# A minibinder against a Bacteroidales peptidyl-prolyl isomerase

The binder covered a surface of a peptidyl-prolyl cis-trans isomerase from a Bacteroidales bacterium, made up of a helix bearing acidic and hydrophobic side chains, flanking loops and nearby strands. All structures and outcomes were computed rather than measured by experiment.

Target sequence: MRKLIFSFIVLALFVSSCGEKQVVTQAQLDQLAIEEYLTDNNLDAQSTTSGLYYIIIAAGSTERPASDASITVAYVGKLLNGTVFDQSTTFTGDLNDMISGWKEGIPFIGAGGKIKLLIPSALGYGGQSTGKIPANSVLLFDVTLHSFINP

Starting binder, 86 residues: QQNNEGLTPEEQQQRQSRQRNRRHPKIIKQVKKALKKARKKQKKKLSKEEKEQELRQILEKQFLPKIKNKDDQQWFQLLIQYLIQQ

Structure prediction before any mutation:
Amino acid sequence: MRKLIFSFIVLALFVSSCGEKQVVTQAQLDQLAIEEYLTDNNLDAQSTTSGLYYIIIAAGSTERPASDASITVAYVGKLLNGTVFDQSTTFTGDLNDMISGWKEGIPFIGAGGKIKLLIPSALGYGGQSTGKIPANSVLLFDVTLHSFINP
Amino acid sequence: QQNNEGLTPEEQQQRQSRQRNRRHPKIIKQVKKALKKARKKQKKKLSKEEKEQELRQILEKQFLPKIKNKDDQQWFQLLIQYLIQQ
């Protein structure tokens, strides 16, 4: 199924360019999907060179978790289509063990902060399907950082 | 070394990335509106490939003359391919 869809994308680009080829990467597709989502929801997000998109809802306190902090959060994780794949009102874990989008994005806020993360698949689970999350999924997270402990 | 008001090089690059994000939102909204209108007018007998080619031609004719920068033209081609495949 996915292989046939991928073949059509390549064929359509070749026909439209008349003798020129254009290869579409997964990162480009994820960026387009995130930008469409932001447009559809009338949201304005910041982005980083890694491709992470984020919206700081509340900055929280001025201290920031280190990349290896123990964090305590509330979160809701969703696919772009609105499917909730995971949530918790209280989760404690080591930021070092989390997906790359969390490791990069959560330090933008302090305790009591709130952030929305729009995570391209390379900064999430990549090409691996896991549970409710298909391969190559963009992930949306609403995260409240309750507290953290820097080592 | 770029030392500018306490910002690290990474923080300065982040600010530049934010500015690049703003170049596309109006185009995305306009293309989606035009695509929705064009799909309502398509003949039911066309194959999937013929429908997609027709939509691409309509969107290119309407929007490509308004886009002067080559990098933005390449971005537009990726955008319309993505939106048509939805």
């Amino acid at each position: 199924m996915r292989k046939l869809i991928f073949s059509f994308i390549v064929l359509a680009l070749f026909v439209s360019s008349c003798g020129e080829k254009q290869v579409v990467t997964q990162a480009q597709l994820d960026q387009l999907a995130i930008e469409e989502y932001l447009t559809d929801n009338n949201l304005d997000a910041q982005s980083t060179t890694s491709g992470l998109y984020y919206i700081i809802i509340a900055a929280g306190s001025t201290e920031r978790p280190a990349s290896d902090a123990s964090i305590t959060v509330a979160y809701v994780g969703k696919l772009l289509n609105g499917t909730v794949f995971d949530q918790s009102t209280t989760f404690t874990g080591d930021l070092n063990d989390m997906i790359s989008g969390w490791k990069e994005g959560i330090p933008f806020i302090g305790a009591g902060g709130k952030i929305k993360l729009l995570i391209p698949s390379a900064l999430g689970y990549g090409g691996q399907s896991t549970g409710k999350i298909p391969a190559n999924s963009v992930l949306l997270f609403d995260v409240t950082l309750h507290s953290f402990i820097n080592p | 070394q770029q030392n500018n008001e306490g910002l690290t090089p990474e923080e300065q690059q982040q600010r530049q990335s934010r500015q690049r994000n703003r170049r596309h939102p109006k185009i995305i909204k306009q293309v989606k509106k035009a695509l929705k209108k064009a799909r309502k007018k398509q003949k039911k007998k066309l194959s999937k490939e013929e429908k997609e080619q027709e939509l691409r031609q309509i969107l290119e004719k309407q929007f490509l003359p308004k886009i002067k920068n080559k990098d933005d033209q390449q971005w537009f081609q990726l955008l319309i391919q993505y939106l048509i495949q939805q």

The binder met the target mainly through helices 1 and 3. Each variant was built from and compared with the current lead, initially the starting design. Mutations always refer to the binder.

## The acidic patch and binder helix 3

K32R replaced a helix 1 lysine that formed salt bridges with target E36 and D40. Its predicted affinity fell far below that of the current lead. No reliable binding pose emerged. Because arginine retains the positive charge, the site may also depend on lysine's shape or reach.

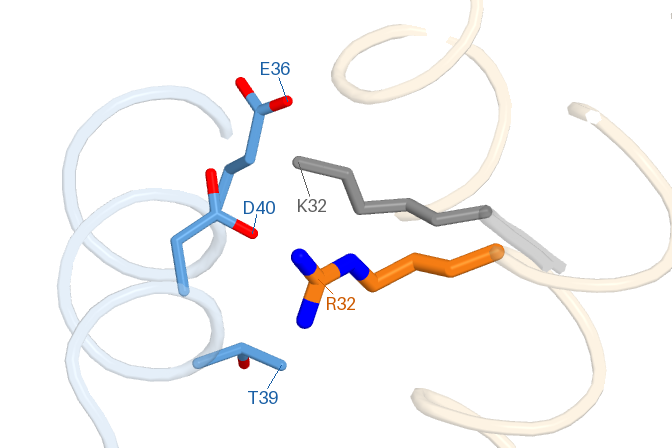
K32R laid onto the earlier pose near target E36, T39 and D40, with the old side chain gray, the new one orange and target residues blue. The close-ups each come from a single predicted structure, whose polar contacts are dashed; only those that persist from model to model count as bonds in the text.

Q74M and Q81V altered helix 3, where Q74 grazed target Q22 and Q81 had no consistent contact. The pair was a probable severe impairment. The complex could not be modelled with confidence, and the sparse original contacts did not explain why.

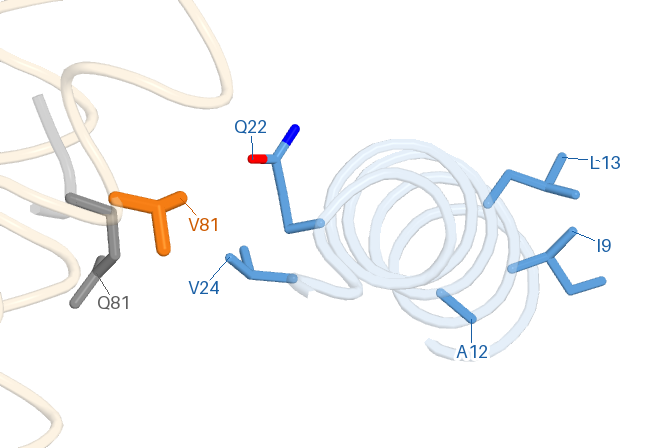
Q81V with target L13, Q22 and V24.

K48Y, L79V and Q81M were combined next; only L79 had a steady contact, against target L32. These mutations badly compromised predicted affinity, leaving no dependable pose. Valine, shorter and less suited to helices than leucine, may have weakened the hydrophobic patch, although its effect was not isolated.

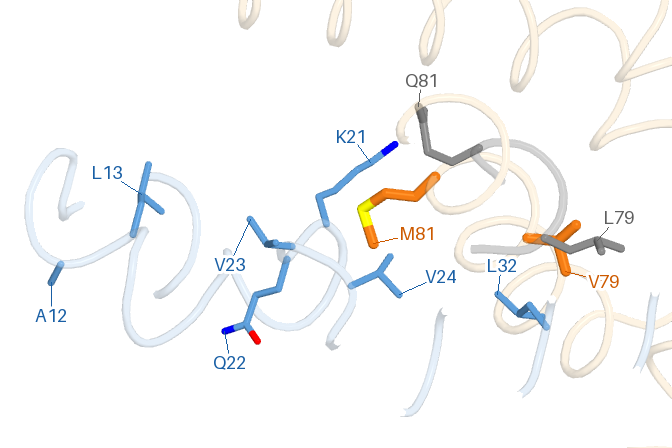
Q81M and L79V with target Q22, V24 and L32.

K29Q and W75H changed residues that rested on target T39 and L32, respectively. Affinity was estimated to be much lower than that of the current lead. The binder's placement became uncertain. Histidine offers less nonpolar surface to target L32, and glutamine removes a positive charge near an acidic helix; either could have contributed.

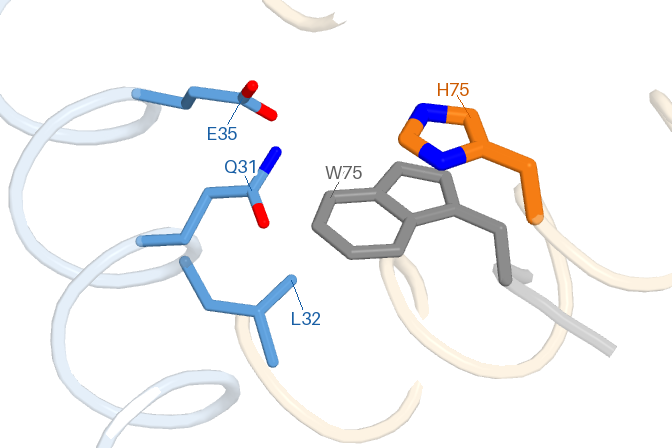
W75H laid onto the earlier pose near target Q31, L32 and E35.

Q19N, R56Y and W75F changed two residues without steady target contacts and the tryptophan lying on target L32. The binder was predicted to bind far better, and this variant became the current lead. F75 still met target L32, while N19 and Y56 made no consistent contact. In a shifted pose, binder N21 hydrogen-bonded to target S47 and binder R23 formed a salt bridge with target E35. The repositioning may have underlain the gain, which could not be assigned to one mutation.

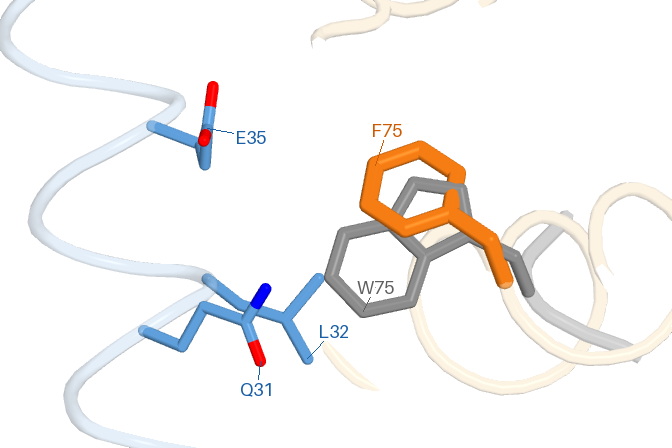
W75F with target Q31, L32 and E35.

## The target strands and the adjoining helix

E10P, R18W and E49P replaced two glutamates lacking steady contacts and an arginine that brushed target Q46. Relative to the current lead, modelled binding deteriorated. The pose moved, and W18 only skimmed target S47 and T48. Neither proline engaged the target, but both fell in helices, which proline tends to disrupt.

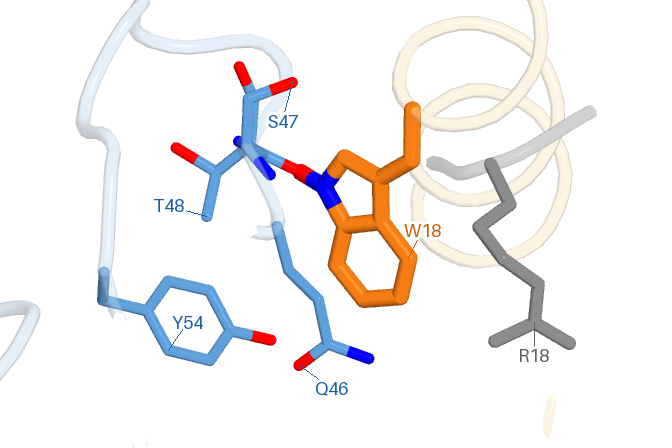
R18W, with the old binder laid onto the new pose, near target Q46, S47, T48 and Y54.

N21L and I28V altered an asparagine hydrogen-bonded to target S47 and an isoleucine seated against target E35 and T39. The affinity they were expected to confer trailed the current lead's by a wide margin. No credible pose was found. Leucine cannot make the side-chain hydrogen bond and valine fills less space, so either loss may have mattered.

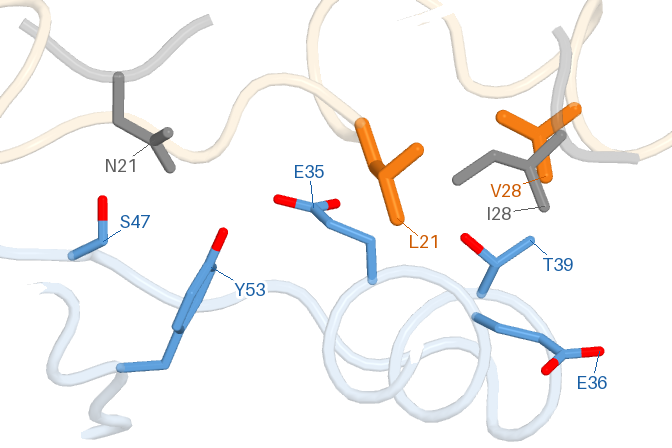
N21L and I28V laid onto the earlier pose near target E35, T39, S47 and Y53.

K32S, Q53H and Q81I replaced the lysine paired with target E36 and D40, a glutamine grazing target L11, and another grazing target Q22 and V24. A major impairment was predicted, with no well-defined pose. Serine has neither lysine's charge nor its length, making it a plausible but unproven cause.

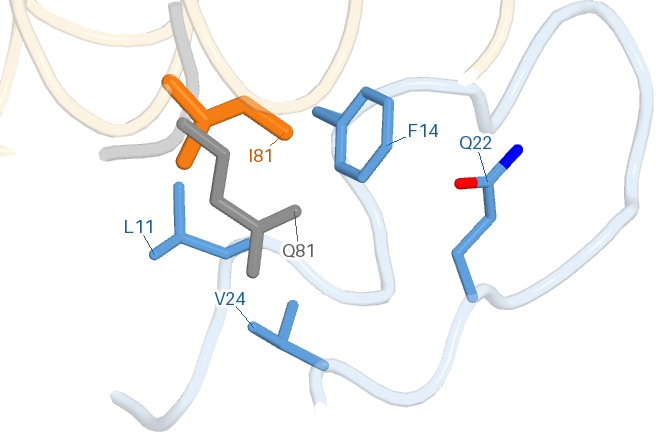
Q81I with target L11, F14, Q22 and V24.

N21R, E49Q and Q81Y changed the hydrogen-bond partner of target S47, a residue without steady contacts, and the glutamine near target Q22 and V24. Together they left predicted affinity about the same, and the current lead was retained. The pose shifted: R21 hydrogen-bonded to target Q31 and lay against target Y53, Y81 rested on target V24, and Q49 remained uninvolved. These contacts may have offset the loss of the asparagine's bond.

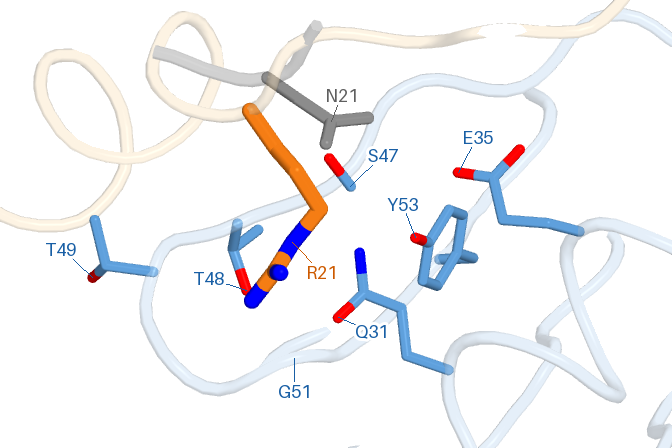
N21R with target Q31, E35, S47 and Y53.

Q14K, R23Y and Y82L followed. Q14 had no steady contact, R23 formed salt bridges with target E35 and D44, and Y82 covered target L32, A33 and E36 while hydrogen-bonding to the last. Estimated affinity was far lower, and the pose was unresolved. Losing the arginine's charge or the tyrosine's ring and hydroxyl could account for this.

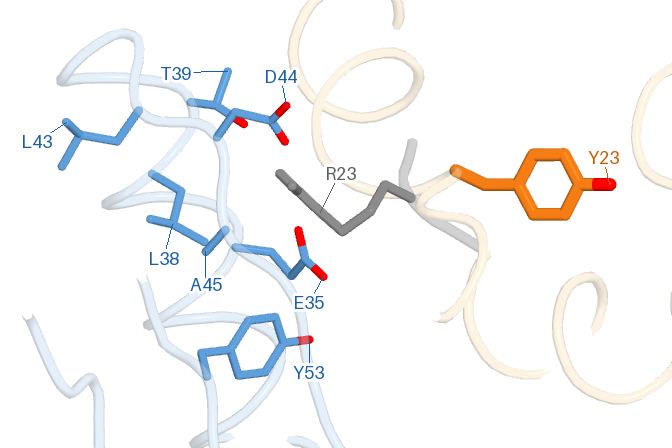
R23Y with target E35, T39, D44 and Y53.

K32N and L78K replaced the lysine bridging target E36 and D40 and a leucine packed against target V24 and Q28. The binder was predicted to bind much worse and could not be placed reliably. Asparagine cannot form salt bridges, and K78 put a charge at a partly nonpolar contact; both were plausible liabilities.

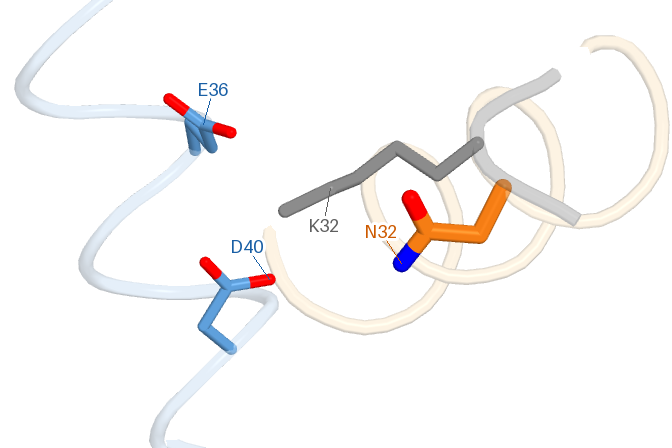
K32N laid onto the earlier pose near target E36 and D40.

## The surfaces around target T39, S47 and L32

Q13E and P25E changed a glutamine without steady contacts and a helix 1 proline that scarcely reached target T39. Modelled binding improved greatly, making this variant the current lead. E25 packed against target T39, and E13 brushed target T48 and T49. The pose shifted, bringing binder Q14 into a hydrogen bond with target Y54 and binder S17 and R20 onto target S47, while binder R23 lost its salt bridges. Removing proline may have let helix 1 lie better along the target, although the mutations were not tested separately.

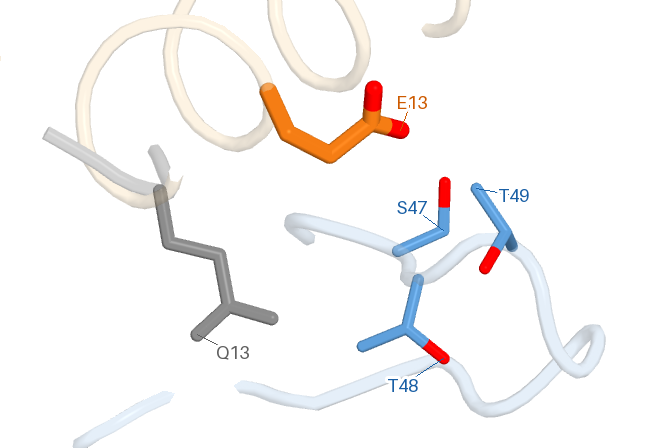
Q13E, with the old binder laid onto the new pose, near target S47, T48 and T49.

E25S alone replaced the glutamate resting on target T39. Its predicted affinity exceeded that of the current lead, which it replaced. S25 hydrogen-bonded to target T39, and binder N21 gained packing against target Y53. The new bond, or removal of a negative charge beside an acidic surface, probably helped.

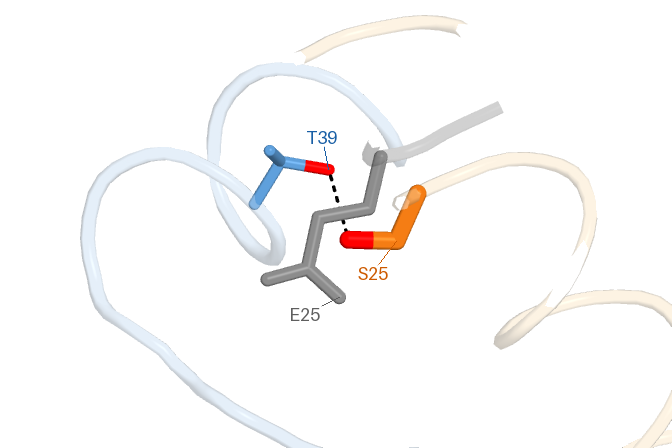
E25S with target T39.

S17Q and N21Q lengthened two polar side chains. S17 had hydrogen-bonded to the backbone of target S47, while N21 had bonded to target S47 and the A45 backbone and touched target Y53. The pair was a probable impairment. Q17 bonded to target S47 and Q21 to the backbone of target L43 and A45, but the pose moved. Binder Q14 and R20 lost their hydrogen bonds, and R18 left target D44. These glutamines apparently fitted the surrounding network less well.

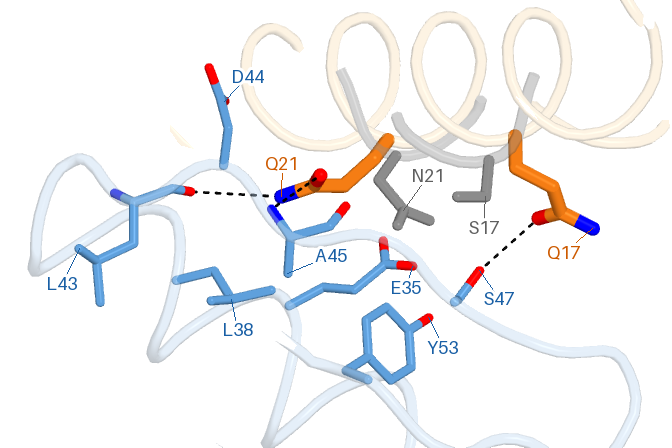
N21Q and S17Q with target L43, A45, S47 and Y53.

Y56F and F75L altered a tyrosine without steady contacts and the phenylalanine covering target L32 and E35. The mutations reduced predicted affinity. F56 reached target F14 and binder S25 gained packing on target T39, but L75 made only glancing contact with target L32 and E35, and binder Q81 lost a hydrogen bond to the target Q22 backbone. Leucine may have been too small to substitute for the ring.

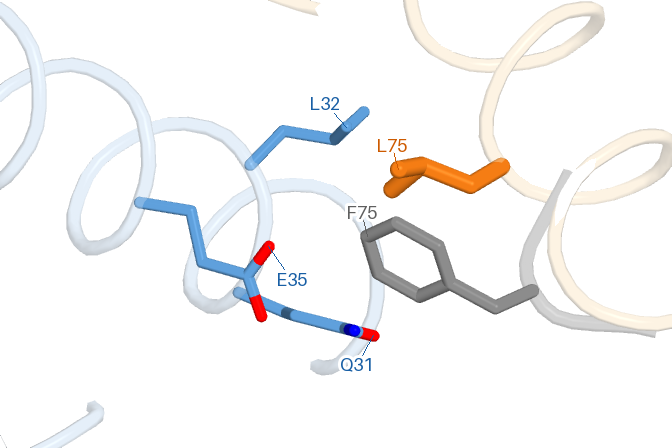
F75L with target Q31, L32 and E35.

N19Q, S25K and F75W changed a residue lacking steady contacts, the serine bonded to target T39, and the phenylalanine on target L32 and E35. Affinity was estimated to be close to that of the current lead, which was kept. In a shifted pose, K25 packed on target T39, hydrogen-bonded to target N42 and formed a salt bridge with target D44. W75 hydrogen-bonded to target E35, while Q19 stayed uninvolved. Binder R18 and R22 lost packing on target D44, and binder Q81 lost its backbone bond, suggesting that gains and losses balanced.

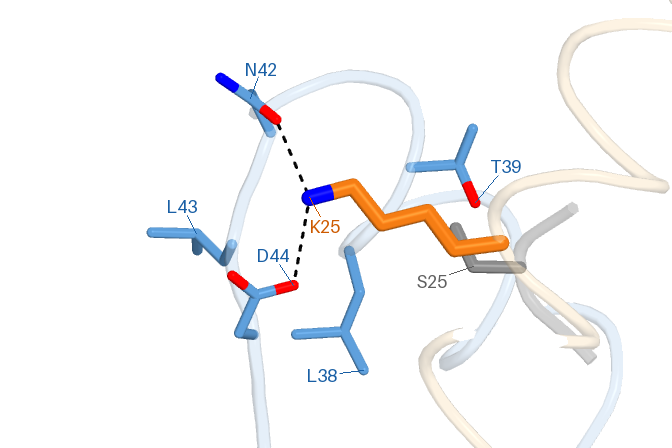
S25K with target T39, N42 and D44.

## The interface as a whole

The best design was the E25S variant, which differed from the start by Q13E, Q19N, P25S, R56Y and W75F. Its interface was modelled with confidence, and its predicted binding was far better than the starting design's.

Final binder: QQNNEGLTPEEQEQRQSRNRNRRHSKIIKQVKKALKKARKKQKKKLSKEEKEQELYQILEKQFLPKIKNKDDQQFFQLLIQYLIQQ

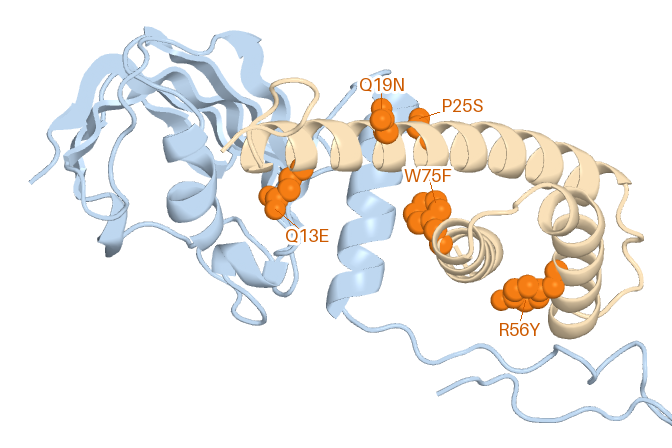
The final complex, with the target pale blue, the binder pale orange and side chains differing from the start as orange spheres.

The predictions favored lysine at binder position 32, facing target E36 and D40; even arginine was poorly tolerated. Around target L32, they favored a large aromatic at binder position 75, phenylalanine or tryptophan, with binder L78, L79 and Y82 alongside. Binder I28 covered target E35 and T39. Variants that shrank these side chains or made them more polar fared worse, although each carried other mutations.

Along helix 1, the predictions favored hydrogen-bonding residues: binder S17, R20 and N21 at target S47, and binder Q14 at target Y54. Position 25 suited serine, or lysine in a combined variant, better than glutamate. The models argued against prolines within the helices and against lengthening binder S17 and N21 to glutamine together.